The surface our nanobody covers is largely helical, with charged side chains lying beside an exposed tryptophan and a loop at its edge. It belongs to an ArnR1-like winged helix-turn-helix domain-containing protein from Candidatus Marsarchaeota group 2.

Here is the target: MSVKKKRTKLDLYATILEVVRRFDGGARVTKISYGVGMPVDRLRVFLKELEQFGFLVRTTGESRETLYRVTSRGQRYLKTYWQLVGLLEPIDIHD

And here is the starting nanobody: QVQLVESGGGLVQAEGSLRLSCLVSGDGINYGLIGWYRQAPGKQREFVARIDSFDDTTYADSVRGRFTISKDNSKKTLYLQMGSLQPEDTAVYYCRLKTFGEYWGQGTQVTVSS

Co-folded model of the target and the binder:
């Protein structure tokens, strides 16, 4: 078993946003699919949710391809996510 | 599977400096919360410093102002610049990456003589 714990939806949102923000001009769905390790059909469900939250926007690239970009609101989600993870990380003196 | 390899430890006199490095395999350094922990003989492992994917840093109170954490994503390397070292800083220093899994290096020994 290569994964210790099944991902929560909040973890999946963070993973998707981290992958997308690595692409300065925006990310194609196939790039996101490979970066997250999720089939495109399943990924599209989460991309729709992330758009509804205002964390992602779609744009049209030079070759008419759909590109996803992380919004300022999506960046705020990621920053908050990592701050929360940092607060929950064990320190041996508290364990 | 991510592997972390620390280097740069050694013996240094009090008030001296060292720079630790942690080489991260693959793309792991891009995605998560990465940092340093240390363990002195007979003590529990303790947090030293961490940096996230937005370059926001957090330090233990005992090292704030003396240590600086940084990373270079293109070199896949995490750094810890340690200054004003004291004998109490003597420990094995471990690199830790927290993504959705958790990964530890083997550690590098830092010994500060008085």
């Amino acid at each position: 078993m290569s994964v210790k714990k099944k991902r929560t939806k909040l973890d999946l949102y963070a993973t998707i946003l981290e992958v997308v923000r690595r692409f300065d001009g925006g990310a194609r769905v196939t790039k996101i699919s490979y970066g997250v390790g999720m089939p495109v059909d399943r990924l599209r469900v989460f991309l729709k949710e992330l758009e509804q939250f205002g964390f992602l926007v779609r744009t049209t690239g030079e070759s008419r391809e759909t590109l996803y970009r992380v919004t300022s609101r999506g960046q705020r989600y990621l920053k908050t996510y990592w701050q929360l993870v940092g607060l929950l990380e064990p320190i041996d003196i508290h364990d | 599977q991510v592997q972390l390899v620390e280097s740069g430890g050694g013996l240094v006199q009090a008030e001296g400096s060292l720079r630790l490095s942690c080489l991260v395999s693959g793309d792991g350094i891009n995605y998560g919360l990465i940092g340093w922990y240390r363990q002195a003989p007979g003590k529990q492992r303790e947090f030293v410093a961490r940096i996230d994917s937005f370059d926001d840093t957090t330090y233990a109170d005992s090292v704030r102002g003396r240590f600086t954490i940084s990373k270079d994503n293109s070199k896949k390397t995490l750094y810890l610049q340690m200054g004003s070292l004291q004998p109490e800083d003597t420990a094995v220093y471990y690199c830790r990456l927290k993504t959705f899994g958790e990964y530890w290096g083997q550690g590098t020994q830092v010994t500060v003589s008085s």

Numbering is sequential along each chain, with no antibody scheme. Every structure and effect here comes from computation, not from experiment. All changes are in the binder, and each candidate is compared with the parent sequence, the best design so far.

We begin with N30S+L33Y+T57L+T99A. L33, in CDR1, rests on target W82 and V85. N30 grazes target E18 and R22, T99 grazes W82, and T57 has no steady partner. The combination is expected to hurt, and it yields no reliable pose. Tyrosine may be too bulky at 33, but the changes cannot be separated.

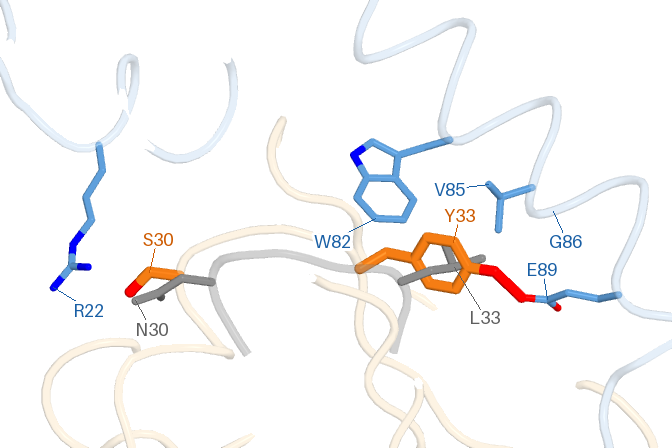
L33Y and N30S near target R22, W82, V85 and E89, with old side chains gray, new ones orange and target residues blue. Each close-up shows one of several predicted models, with close polar atoms joined by dashes; some don't hold up in repeat predictions, and the text doesn't count them.

Next comes K98Q, in CDR3, where the lysine only brushes target W82 and V85. This is predicted to stabilize the complex, and it becomes the parent sequence. Glutamine makes the same faint contacts, while binder S53 loses its hydrogen bond to W82. The contacts do not explain the gain, though a neutral group may sit more easily beside these hydrophobic residues.

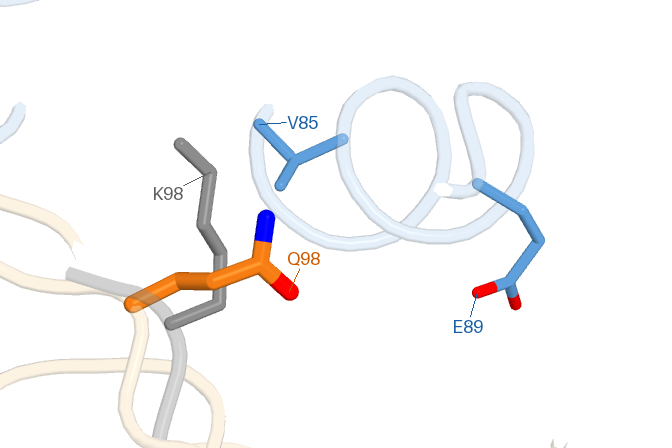
K98Q with target V85 and E89.

F100P replaces a CDR3 ring that lies against target T15. We expect it to hurt. Proline still reaches T15 and also meets D11, so the cost may come from constraining the loop's backbone.

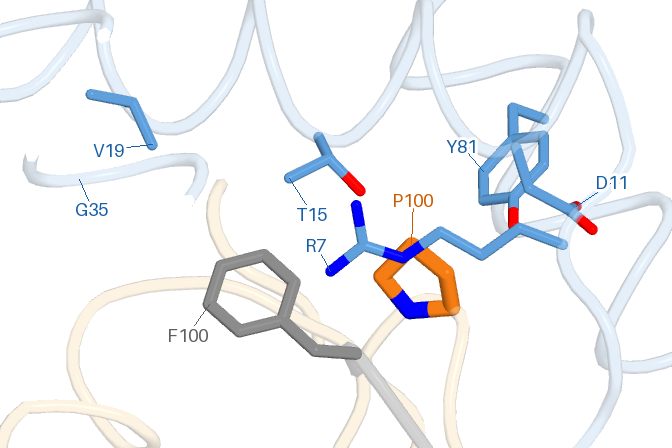
F100P with target R7, D11, T15 and Y81.

Now consider N30A+Y31F+S53L+R96N. N30 skims target R22, Y31 leans on E18 and R22, S53 hydrogen-bonds to E18 and R21, and R96 rests on P90. The set is predicted to destabilize the complex severely. No dependable pose emerges. Removing polar groups that face a charged patch is a plausible cause, though no single change can be blamed.

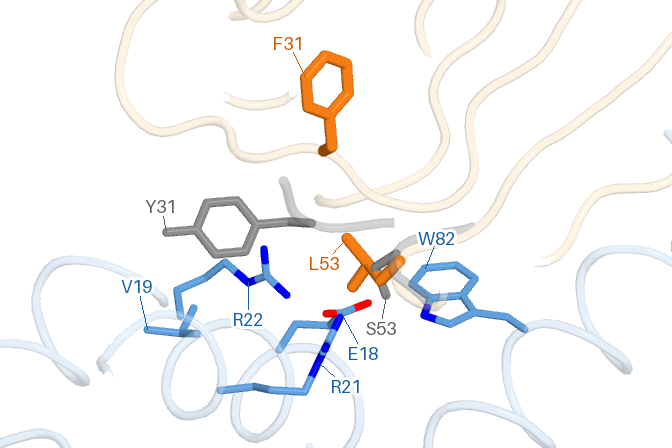
S53L and Y31F, laid onto the earlier pose, with target E18, R21 and R22.

S53T adds just a methyl group to that CDR2 serine, the partner of target E18 and R21. It is expected to hurt. Yet threonine keeps those hydrogen bonds, adds one to W82 and presses against E18, so the contacts leave this loss unexplained.

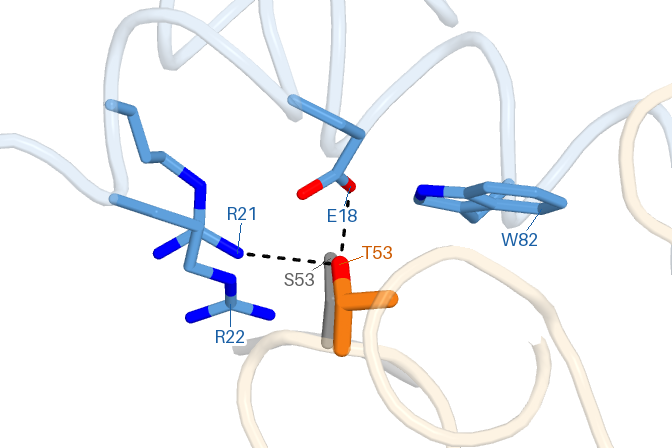
S53T with target E18, R21 and W82.

With L33F, we enlarge the leucine sitting on target W82. The prediction is strong destabilization. The ring spreads across W82, V85, G86 and E89, and the binder's framework picks up target D92, I93 and H94, but binder D52 loses its contact with W82. Perhaps the ring disturbs the fit around the tryptophan; touching more residues need not mean fitting better.

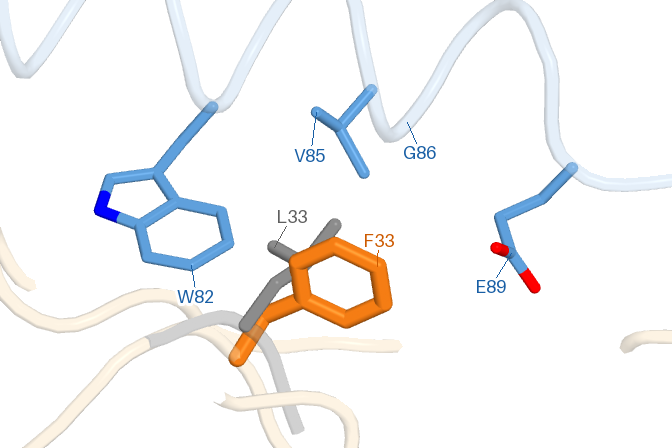
L33F with target W82, V85, G86 and E89.

F100Q puts a polar side chain where phenylalanine meets target T15. This change is expected to hurt. Glutamine still lies against T15, but the pose shifts, suggesting that in this parent sequence the ring helps seat the binder.

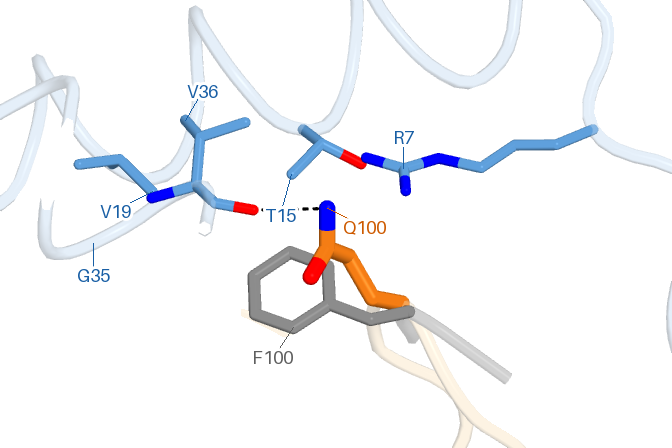
F100Q with target R7, T15, V19 and V36.

L33I keeps the size of the leucine on target W82 and moves its branch point. It is predicted to destabilize the complex greatly, leaving no trustworthy pose. Taken with phenylalanine, this suggests that the site reads leucine's shape as well as its hydrophobicity.

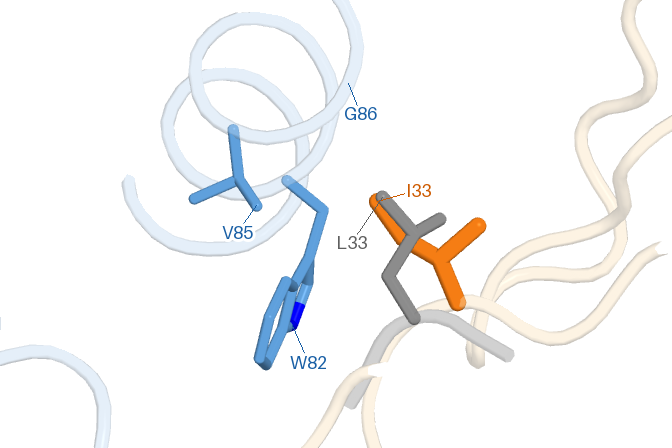
L33I with target W82, V85 and G86.

The next candidate is S53T+D56S+Q98T+F100Q. S53 bonds to target E18 and R21, D56 has no stable contact, Q98 grazes W82 and V85, and F100 lies on T15. Together the changes are expected to help, and all are carried into the new parent sequence.

T53 now hydrogen-bonds to target E18, R21 and W82, while S56 remains free. T98 bonds to target E89, and Q100 engages R7 and the backbone of K5. Elsewhere, binder L33 reaches target E89, binder Y37 bonds to the backbone of target P90, and binder Q44 bonds to target H94. Remember that S53T and F100Q were each unfavorable alone. A repositioned CDR3 may let these polar groups find partners, but the credit belongs to the combination.

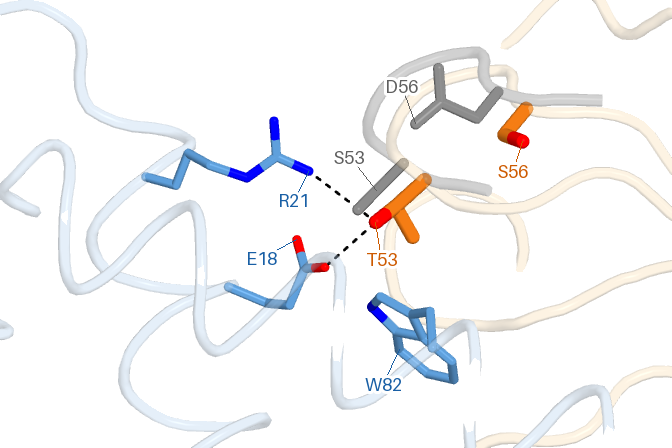
S53T and D56S with target E18, R21 and W82.

D27S alters a CDR1 aspartate that began in a salt bridge with target R22 but has no steady partner in the current parent sequence. The change is predicted to stabilize the complex, so we keep it. Serine has no regular contact either. Binder Q39 gains a hydrogen bond to target D95, and binder Y31 loses touch with target V19. Any benefit therefore seems indirect, perhaps a small adjustment in how the binder sits.

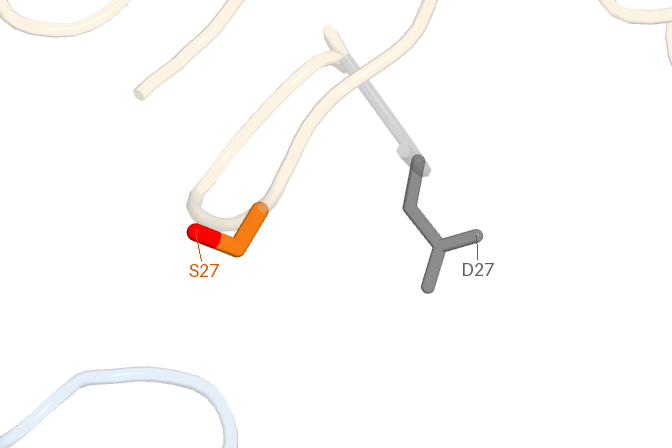
D27S, with the old binder laid onto the new pose and no target residue close enough to draw.

Then we have G32L+R50Y+T53W+E102S. G32 is just within reach of target W82, R50 bonds to the backbone of G86, T53 bonds to E18, R21 and W82, and E102 brushes the target's N-terminus. This candidate is expected to hurt badly. It has no convincing pose, possibly because added bulk crowds W82 while hydrogen bonds are sacrificed. The individual contributions remain unknown.

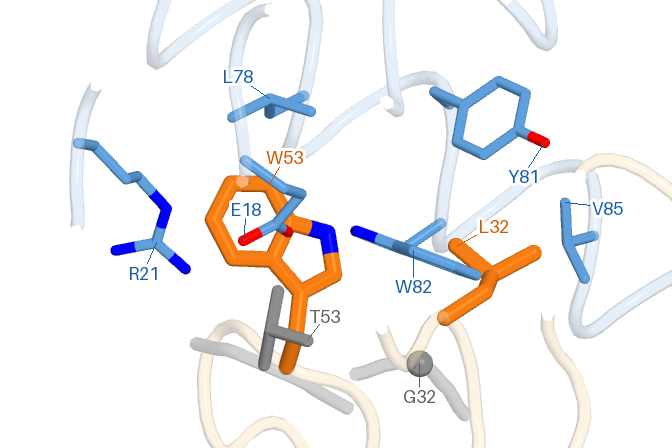
T53W and G32L, laid onto the earlier pose, with target E18, R21, W82 and V85.

D52L makes a hydrophobic residue of the CDR2 aspartate that lies against target W82. Marked destabilization is predicted, with no reliable pose. Leucine might seem a natural neighbor for tryptophan, but the aspartate may be needed to shape its own loop.

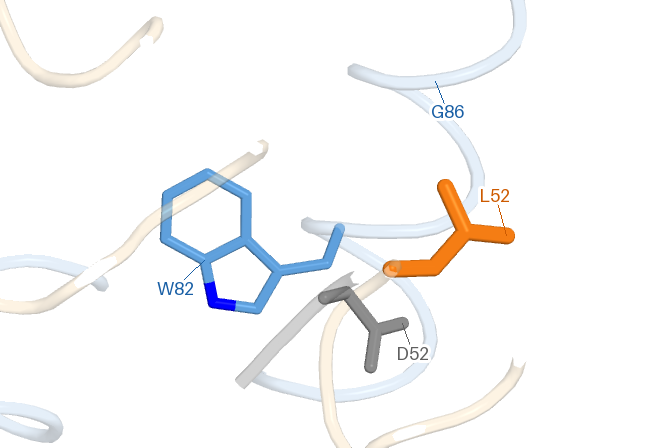
D52L, laid onto the earlier pose, with target W82 and G86.

R96K exchanges one positive residue for another in CDR3, where arginine forms a salt bridge with target E89 and rests on P90. The expected effect is essentially neutral, and the parent sequence stands. Lysine keeps the salt bridge, although the P90 contact and the bond from binder Q39 to target D95 disappear. Charge seems to matter more here than exact shape.

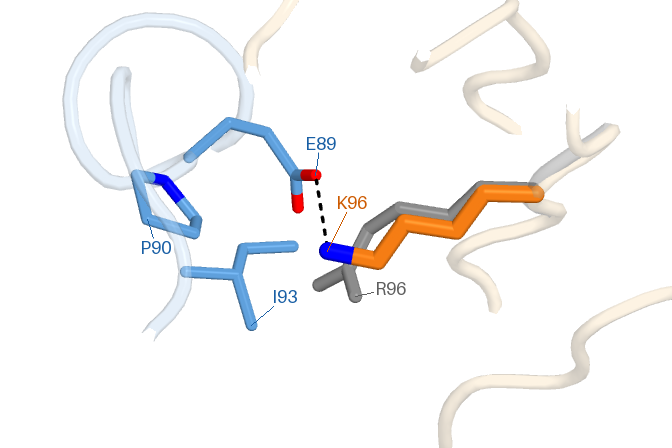
R96K with target E89, P90 and I93.

F54Y adds a hydroxyl to a CDR2 ring nestled among target R21, Q75, L78, K79 and W82. This is predicted to destabilize the complex. Tyrosine hydrogen-bonds to Q75, and binder Y31 and E102 gain bonds to the target's backbone, but the ring no longer rests on W82. The new bonds apparently do not repay the altered packing.

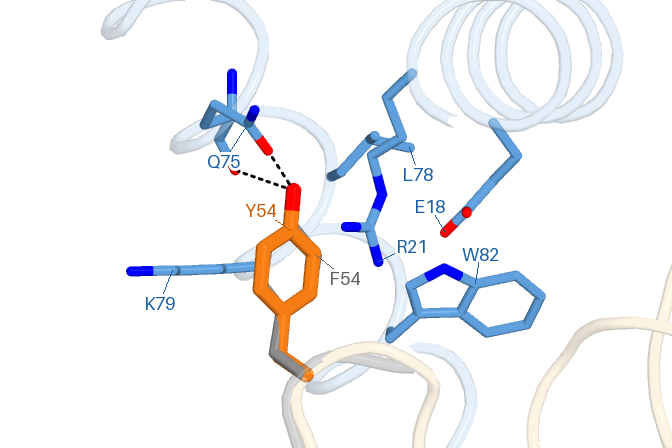
F54Y with target R21, Q75, L78, K79 and W82.

In I29F, the CDR1 isoleucine being replaced makes only glancing contact with target R7, T15, G35 and V36. We expect this to hurt considerably. Phenylalanine finds no steady partner. Binder N30 gains a backbone hydrogen bond to target R22 and binder Y31 regains target V19, while the bond to target D95 is lost. The ring may rearrange CDR1, though these contacts hardly explain so large a penalty.

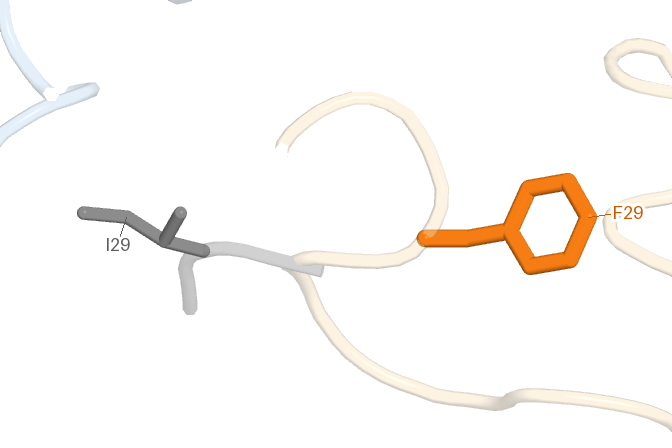
I29F, with the old binder laid onto the new pose and no target residue near enough to show.

F54W offers a larger ring to the pocket formed by target R21, Q75, L78, K79 and W82. The complex is predicted to be much less stable. Tryptophan keeps the other pocket contacts but, like tyrosine, loses W82, and the bond to target D95 goes too. It is probably too large to settle as phenylalanine does.

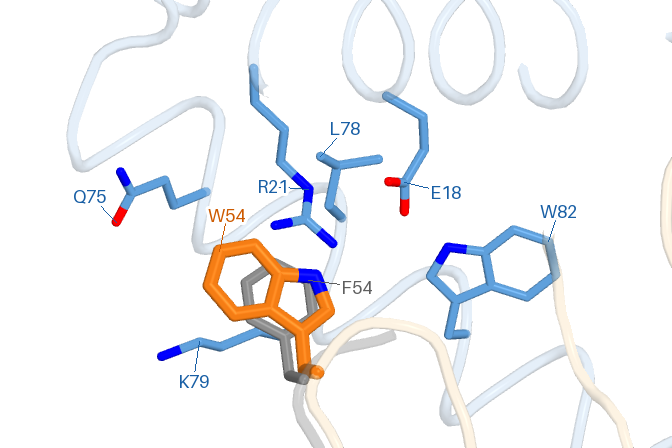
F54W with target R21, Q75, L78, K79 and W82.

F54A removes the ring from that same pocket beside target L78 and W82. It is expected to hurt a great deal, and no credible pose remains. A methyl group presumably leaves the pocket empty, which points to phenylalanine as an anchor of closely matched size.

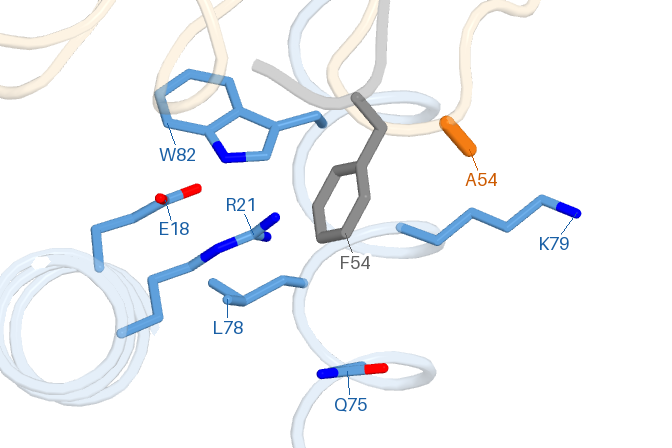
F54A with target R21, Q75, L78, K79 and W82.

The best design overall thus carries D27S+S53T+D56S+K98T+F100Q, with position 98 having passed through glutamine. Its modelled interface is confident, and it is predicted to form a far more stable complex than the starting nanobody.

Here is its sequence: QVQLVESGGGLVQAEGSLRLSCLVSGSGINYGLIGWYRQAPGKQREFVARIDTFDSTTYADSVRGRFTISKDNSKKTLYLQMGSLQPEDTAVYYCRLTTQGEYWGQGTQVTVSS

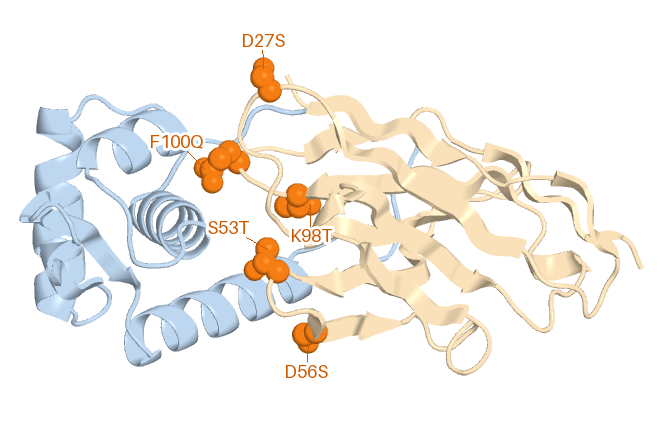
The whole final complex, with the target pale blue, the binder pale orange and side chains that differ from the start as orange spheres.

So what does this target want? The predictions favor a close fit around target W82, supplied by binder L33, D52 and F54, with the phenylalanine filling the pocket beside target L78 and K79. At target E18 and R21, they favor a small hydroxyl side chain at binder position 53, with binder Y31 lying against target E18 and R22. Target E89 pairs with a positive residue at binder position 96, either arginine or lysine.

Binder T98 and Q100 add hydrogen bonds to target E89 and R7, but they, like T53, are supported only as part of a combination. Binder R50 holds the backbone of target G86, and the framework runs along the target's tail from P90 to D95, although neither is tested in isolation.

The predictions argue against a larger or differently branched residue at binder position 33, leucine at 52, proline at 100, phenylalanine at 29, and either enlarging or removing the ring at 54. They favor preserving the fit around the tryptophan and judging the surrounding polar changes together.